Biochemist: A cysteine at the end of a target helix sits in this site, amid hydrophobic side chains with charged ones around them. The target is a ribosomal protein L7Ae-like protein from the Terrabacteria group, and the design is a 63-residue minibinder.

The target sequence: MTNDKGLQDARIKIGTKQTMRMVETGQADEVYVAQDAEQHLISKIVQLCSKHSVRITYVDTMKELGKACGIEVGSAMAVVLK

The starting binder: SNYKKSTIRLAIKIIDIMIEGGNPPTDETRKIAASALLILEEAAKEGDEDAKKTIKKIRKYFF

Backbone model:
């Protein structure tokens, strides 16, 4: 995955696990979530962001989210760090 | 329609973050920038001024 190496030092993380970790630790500024991600993932990140007062922005599909981040496969979510 | 704008905004944010970081372009960051260009060129054709500005940044910094 080229996104790991290309964005490693940037203030962005891609993927559900990294996104939730950054929200839980207070490092998240904004979360982007794909509308076609699995419902339980959307529900979990919405609940977590509400608890931590983190803004969520929805994008249309996991494919479009991945394209914006430069990855060939889709991603359910990404996080921009403080 | 609103979700298309959000994808454009994310693409712009990622470009700005990569430039802010100050690292020299790499093959990997050029690939990310090229993927963003596909999104942003379509937006610029539709009149998005932030997309137009970001395209200029990409071409200056990465290419």

How do they meet?

Structural biologist: Every structure and outcome here is predicted, and none rests on a measurement. The binder's first helix lays Leu10, Ile14 and Ile17 across a target patch that includes Ile12, Tyr32, Ala68, Val80 and that cysteine, Cys69. Its second helix runs past target Gly6, Lys67 and Gly70. Each round is compared with the best design so far, the reference.

Biochemist: What does the binder replacement Ser35Arg do to affinity?

Structural biologist: Leaves it about unchanged, by prediction. On the second helix, serine hydrogen-bonds to the backbone of target Lys67. Arginine bonds instead to the target's Gly70 backbone and forms a salt bridge with Glu72, while binder Tyr3 loses some contacts. The gains and losses may cancel, and serine stays.

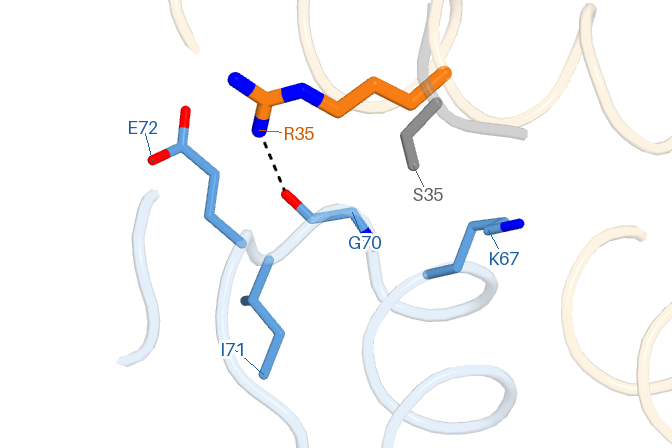
Ser35Arg, with the old side chain in gray, the new in orange, and target Lys67, Gly70, Ile71 and Glu72 in blue. Throughout, dashed lines are the polar contacts of just the one model drawn; a bond that most other predictions lack is treated as absent in the text.

Biochemist: Do Tyr3Gln and Ile32Phe together leave binding better or worse?

Structural biologist: Far worse, as modelled. Tyr3, in a binder loop, touches target Gln35 and Tyr58 through Asp60, while Ile32, on the second helix, rests against target Gly6, Leu7 and Gly70. The altered binder cannot be placed reliably, so this round cannot tell us which replacement is responsible.

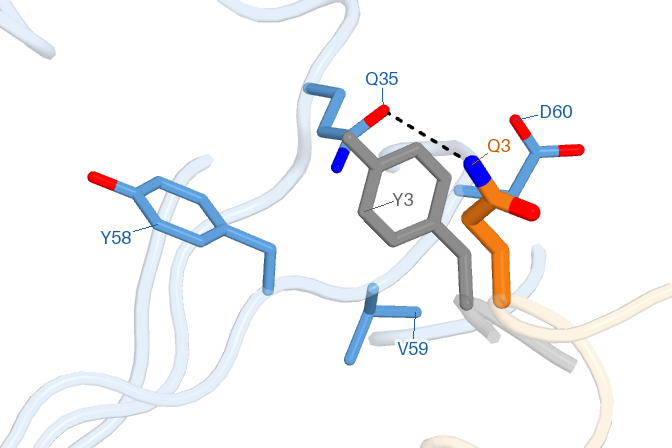
Tyr3Gln beside target Gln35, Tyr58, Val59 and Asp60.

Biochemist: What would you expect Ile17Glu to do to binding strength?

Structural biologist: Probably nothing. This first-helix isoleucine lies against target Ala10, Arg11 and Val80. Glutamate keeps Ala10, gives up Val80 and hydrogen-bonds to the Arg11 backbone, which perhaps offsets the lost packing. The reference stands.

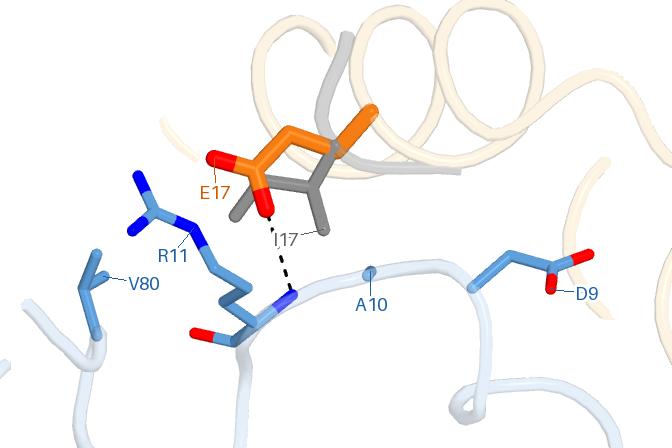
Ile17Glu with target Ala10, Arg11 and Val80.

Biochemist: If Glu28Trp were made, would binding suffer?

Structural biologist: Yes, predicted binding suffers badly. Glu28, on the second helix, touches target Lys5. Tryptophan also reaches target Gly6, but binder Thr29 loses its own contact there. The large ring may be crowding the approach to this target loop.

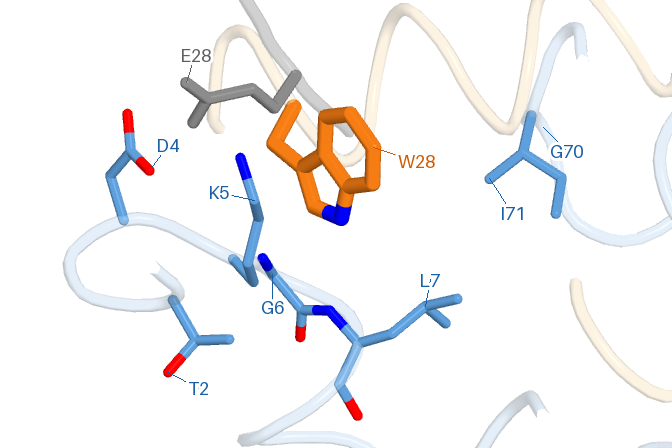
Glu28Trp near target Asp4, Lys5, Gly6 and Leu7.

Biochemist: Which direction does binding move with Ser35Pro?

Structural biologist: Downward, in the prediction. Proline touches target Gly70 but cannot donate serine's hydrogen bond to the target's Lys67 backbone. It also lacks the amide hydrogen a helix uses internally, so it may distort the binder's second helix.

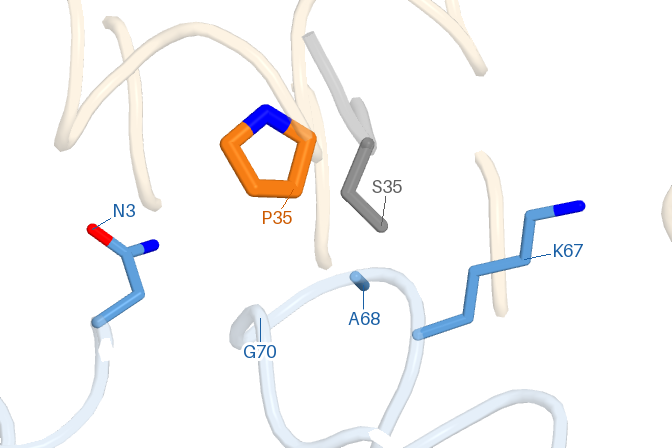
Ser35Pro with target Lys67, Ala68 and Gly70.

Biochemist: Tell me what Ile14Met does to affinity.

Structural biologist: Computed affinity stays about level. Isoleucine contacts target Ile12 and Cys69, and methionine keeps those while extending to target Leu7. A flexible chain apparently fits, but its extra reach brings no advantage, so isoleucine remains.

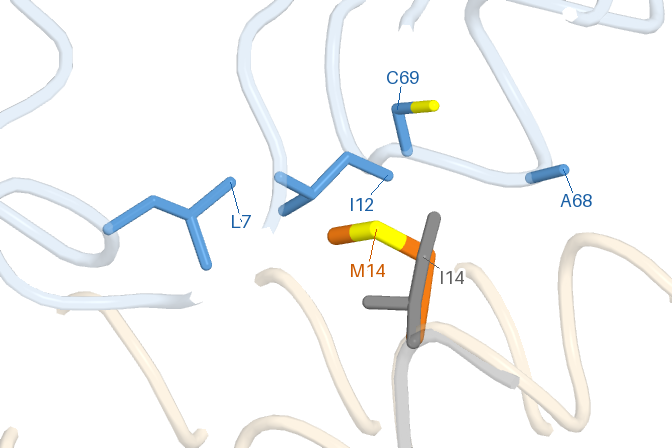
Ile14Met among target Leu7, Ile12, Ala68 and Cys69.

Biochemist: Is binding better or worse than the reference with Tyr3Arg?

Structural biologist: Neither; the predictions look about equal. Arginine stays against target Val59 and Asp60 but loses the hydrogen bond to target Gln35 and the contact with Tyr58. Those interactions seem dispensable, though the reference keeps its tyrosine.

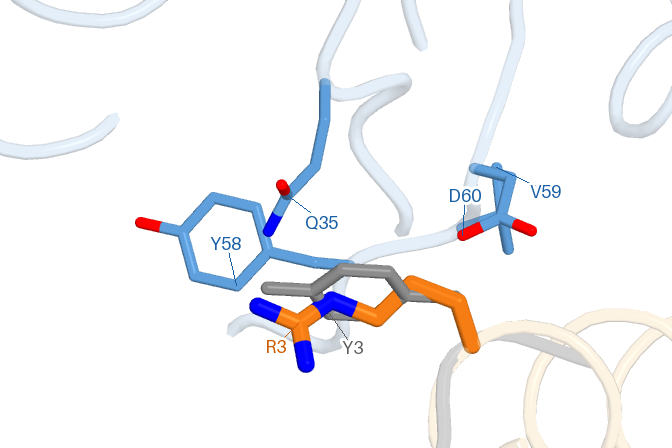
Tyr3Arg beside target Gln35, Tyr58, Val59 and Asp60.

Biochemist: What do you expect Ile14Phe to do to binding, if anything?

Structural biologist: Probably weaken it greatly. The ring retains target Ile12 and Cys69 and adds Tyr32 and Ala68, yet binder Tyr3 comes away from target Gln35 and Tyr58. I infer that a rigid ring shifts how the helix sits. Touching more of the target need not mean fitting it better.

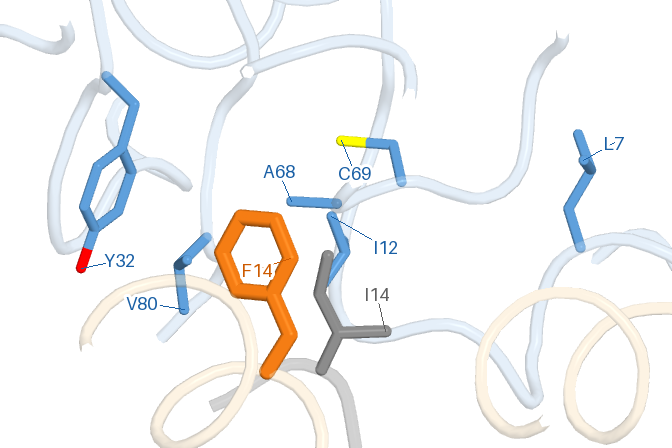
Ile14Phe among target Ile12, Tyr32, Ala68 and Cys69.

Biochemist: Would binding suffer with Ile14Trp?

Structural biologist: Yes, severely, by prediction. Where isoleucine nestles against target Ile12 and Cys69, tryptophan yields no dependable arrangement of the complex. There are no new contacts to interpret, but the result fits a space too tight for aromatic rings.

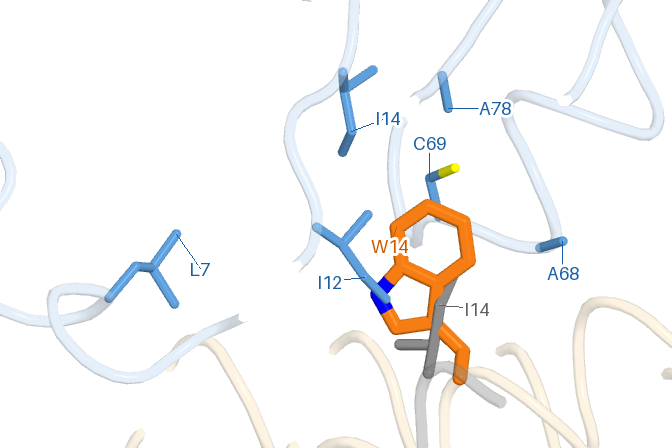
Binder replacement Ile14Trp with target Leu7, Ile12, Ala68 and Cys69.

Biochemist: Which way does binding move with Leu38Glu?

Structural biologist: Upward, as computed. Leucine, on the second helix, has no lasting contact with the target. Glutamate lies along target Lys67 and forms a salt bridge with it, and binder Ala11 now meets target Ala68. An acid plausibly suits the neighborhood of that lysine. This design becomes the reference.

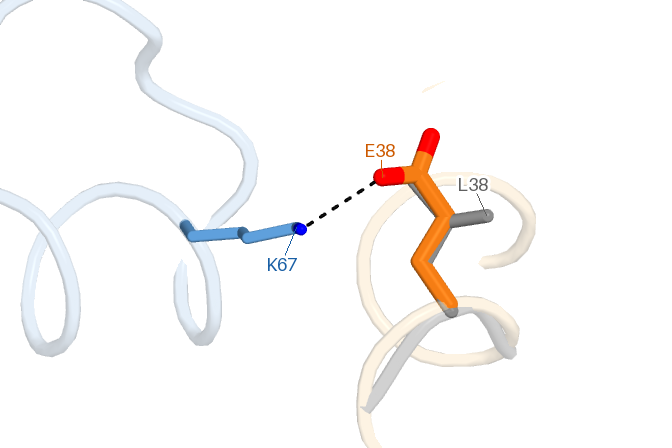
Leu38Glu beside target Lys67.

Biochemist: On that reference, what does Ala36Ile do to affinity?

Structural biologist: Lowers it sharply in the model. This second-helix alanine only grazes target Lys67. Isoleucine presses against target Ala68, while binder Ala11 loses that same partner and binder Leu10 loses target Leu65. The added bulk seems to lever the first helix away.

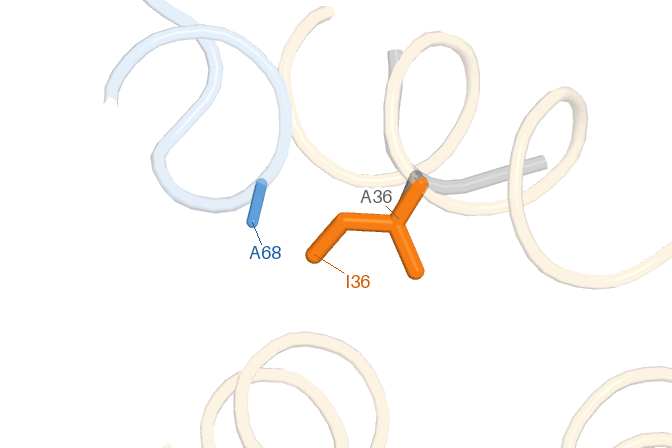
Ala36Ile next to target Ala68.

Biochemist: Does Ile32Phe alone leave binding better or worse?

Structural biologist: Much worse, the prediction says. Phenylalanine keeps target Leu7 and Gly70 but trades Gly6 for Cys69. Binder Ser35 loses its hydrogen bond, and binder Leu10 and Ala11 lose contacts. Target glycines let a helix come close, probably leaving little room for a ring. This could also account for the earlier result with Tyr3Gln.

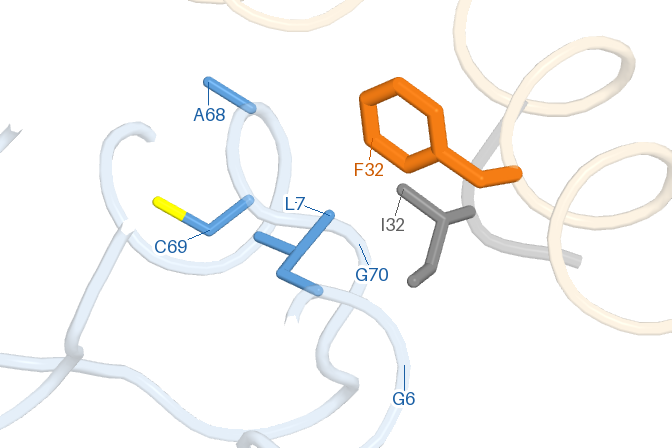
Ile32Phe among target Gly6, Leu7, Cys69 and Gly70.

Biochemist: What would you expect from Glu28Leu?

Structural biologist: Probably weaker binding. The side chain's contact moves from target Lys5 to Gly6, and binder Tyr3 and Ala11 lose some packing. Both hydrophobic replacements here fare poorly, so a polar or acidic residue may suit this spot, although the reference shows no salt bridge from it.

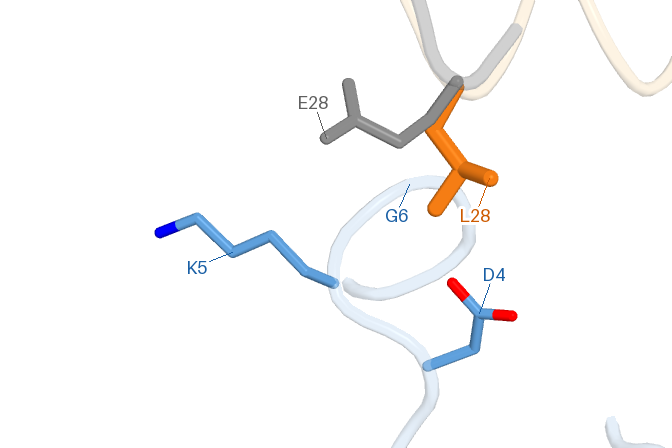
Glu28Leu near target Asp4, Lys5 and Gly6.

Biochemist: If Glu38Asp were made, would binding suffer?

Structural biologist: No, it is predicted to hold steady. The shorter aspartate only brushes target Lys67, without the salt bridge. That bridge alone therefore seems unable to explain glutamate's advantage over leucine; a nearby negative charge, or simply removing the leucine, may suffice. Glutamate stays.

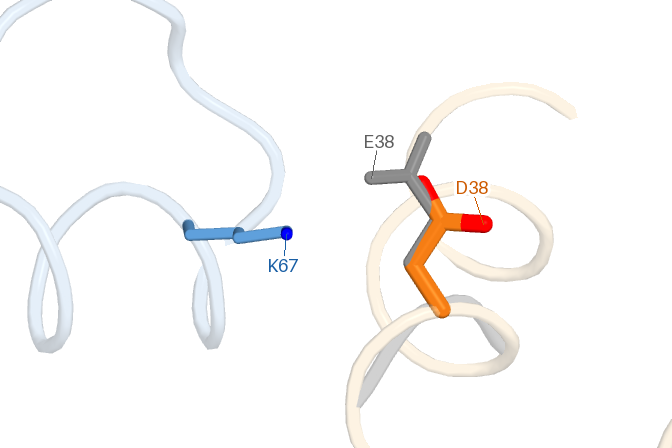
Glu38Asp beside target Lys67.

Biochemist: In which direction does Ile14Thr take binding?

Structural biologist: Upward, by prediction. Threonine gives up target Ile12, keeps Cys69 and hydrogen-bonds to the Ala68 backbone. Binder Ile17 now covers target Ile12, and binder Leu10 reaches target Cys69. A smaller residue may let its neighbors settle in, while its hydroxyl finds a polar partner within a hydrophobic patch. Thr14 joins Glu38 in the reference.

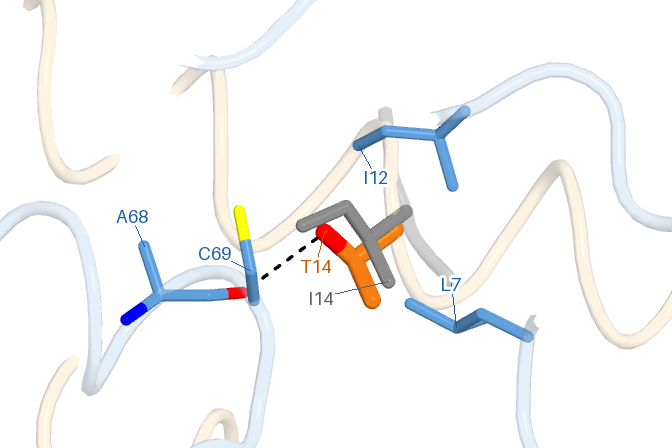
Ile14Thr among target Leu7, Ile12, Ala68 and Cys69.

Biochemist: What does Tyr3Asn do to affinity?

Structural biologist: Leaves it much the same, as modelled. Like tyrosine, asparagine hydrogen-bonds to target Gln35 and touches Tyr58 and Val59, and it adds hydrogen bonding to target Asp60. Such bonds may gain little in a loop where water competes. It is not carried forward.

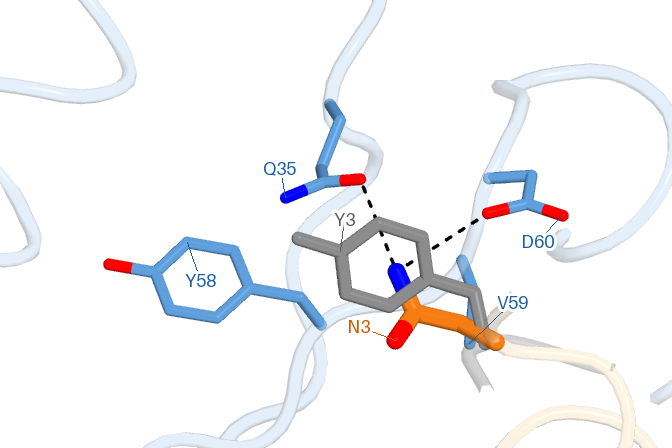
Tyr3Asn beside target Gln35, Tyr58, Val59 and Asp60.

Biochemist: Is binding better or worse with Ala36Gly?

Structural biologist: Neither; computed binding is about equal. Alanine skims target Lys67 and Ala68, and glycine skims only Lys67. Taken with the isoleucine result, this suggests the position mainly needs to be small. Alanine remains.

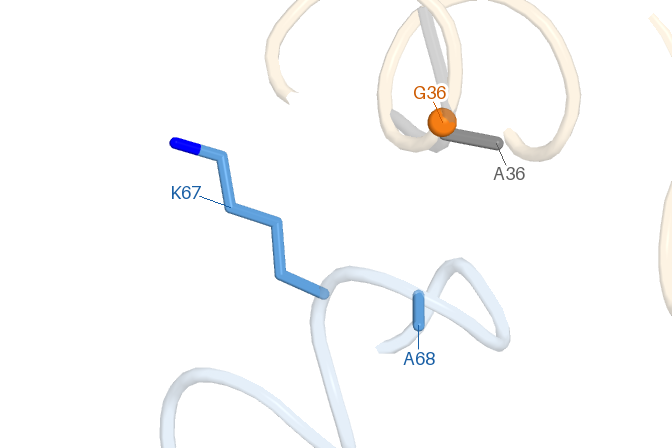
Ala36Gly with target Lys67 and Ala68.

Biochemist: What would you expect Lys4Ser and Ser35Arg together to do to binding?

Structural biologist: Probably strengthen it. In the binder loop, Lys4 makes no persistent target contact, and serine only just reaches target Asp60 and Glu64. Arg35 exchanges the hydrogen bond to the target's Lys67 backbone for one to Gly70, lies along Gly70 through Glu72, and forms a salt bridge with Glu72. Binder Tyr3 gains a hydrogen bond to target Lys67, though binder Arg9 comes near the like-charged target Arg55. Ser35Arg alone is neutral in the starting design and Lys4Ser is never tried alone, so neither can take the credit. Both are kept.

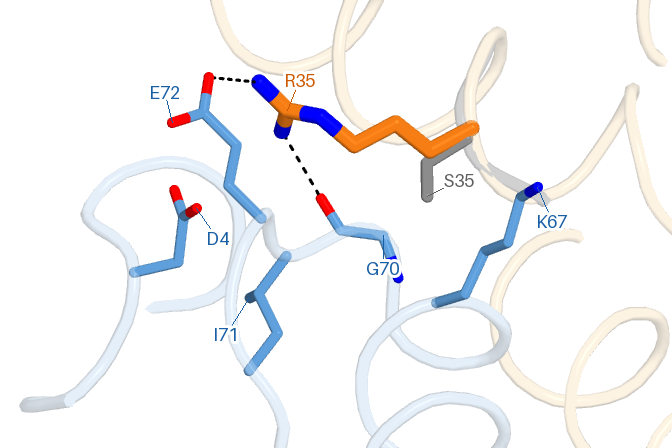
Ser35Arg with target Lys67, Gly70, Ile71 and Glu72.

Biochemist: Which design comes out best overall?

Structural biologist: The one carrying Lys4Ser, Ile14Thr, Ser35Arg and Leu38Glu. It is predicted to bind far better than the start, and its interface is modelled with confidence.

Its sequence: SNYSKSTIRLAIKTIDIMIEGGNPPTDETRKIAARALEILEEAAKEGDEDAKKTIKKIRKYFF

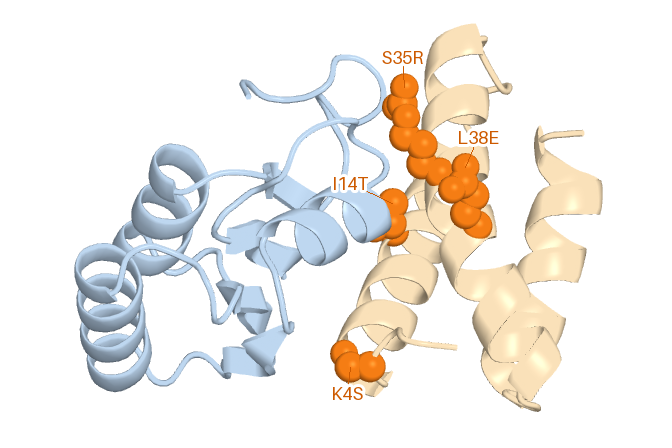
The whole final complex, with the target in pale blue, the binder in pale orange and the side chains that differ from the start as orange spheres.

Biochemist: So what does this target want from a binder?

Structural biologist: The predictions favor a close-fitting, largely hydrophobic center. Binder Leu10, Ala11 and Ile39 gather around target Ala68, binder Ile17 covers target Ile12 and Val80, and binder Met18 and Ile32 meet target Leu7. Of these, only positions 17 and 32 are varied, and 17 tolerates glutamate. At binder position 14, the favored residue is threonine, which is small and can hydrogen-bond to the target backbone.

Around that center, they favor an acid at binder position 38 near target Lys67 and, in company with Ser4, an arginine at 35 reaching target Glu72. Binder Arg9 and Lys13 pair with target Glu30, and binder Glu20 with target Arg11, though no round tests those pairs. Binder position 3 accepts tyrosine, arginine or asparagine.

In the binder, they disfavor aromatic rings at 14 and 32, bulk at 36, proline at 35 and hydrophobic replacements for Glu28.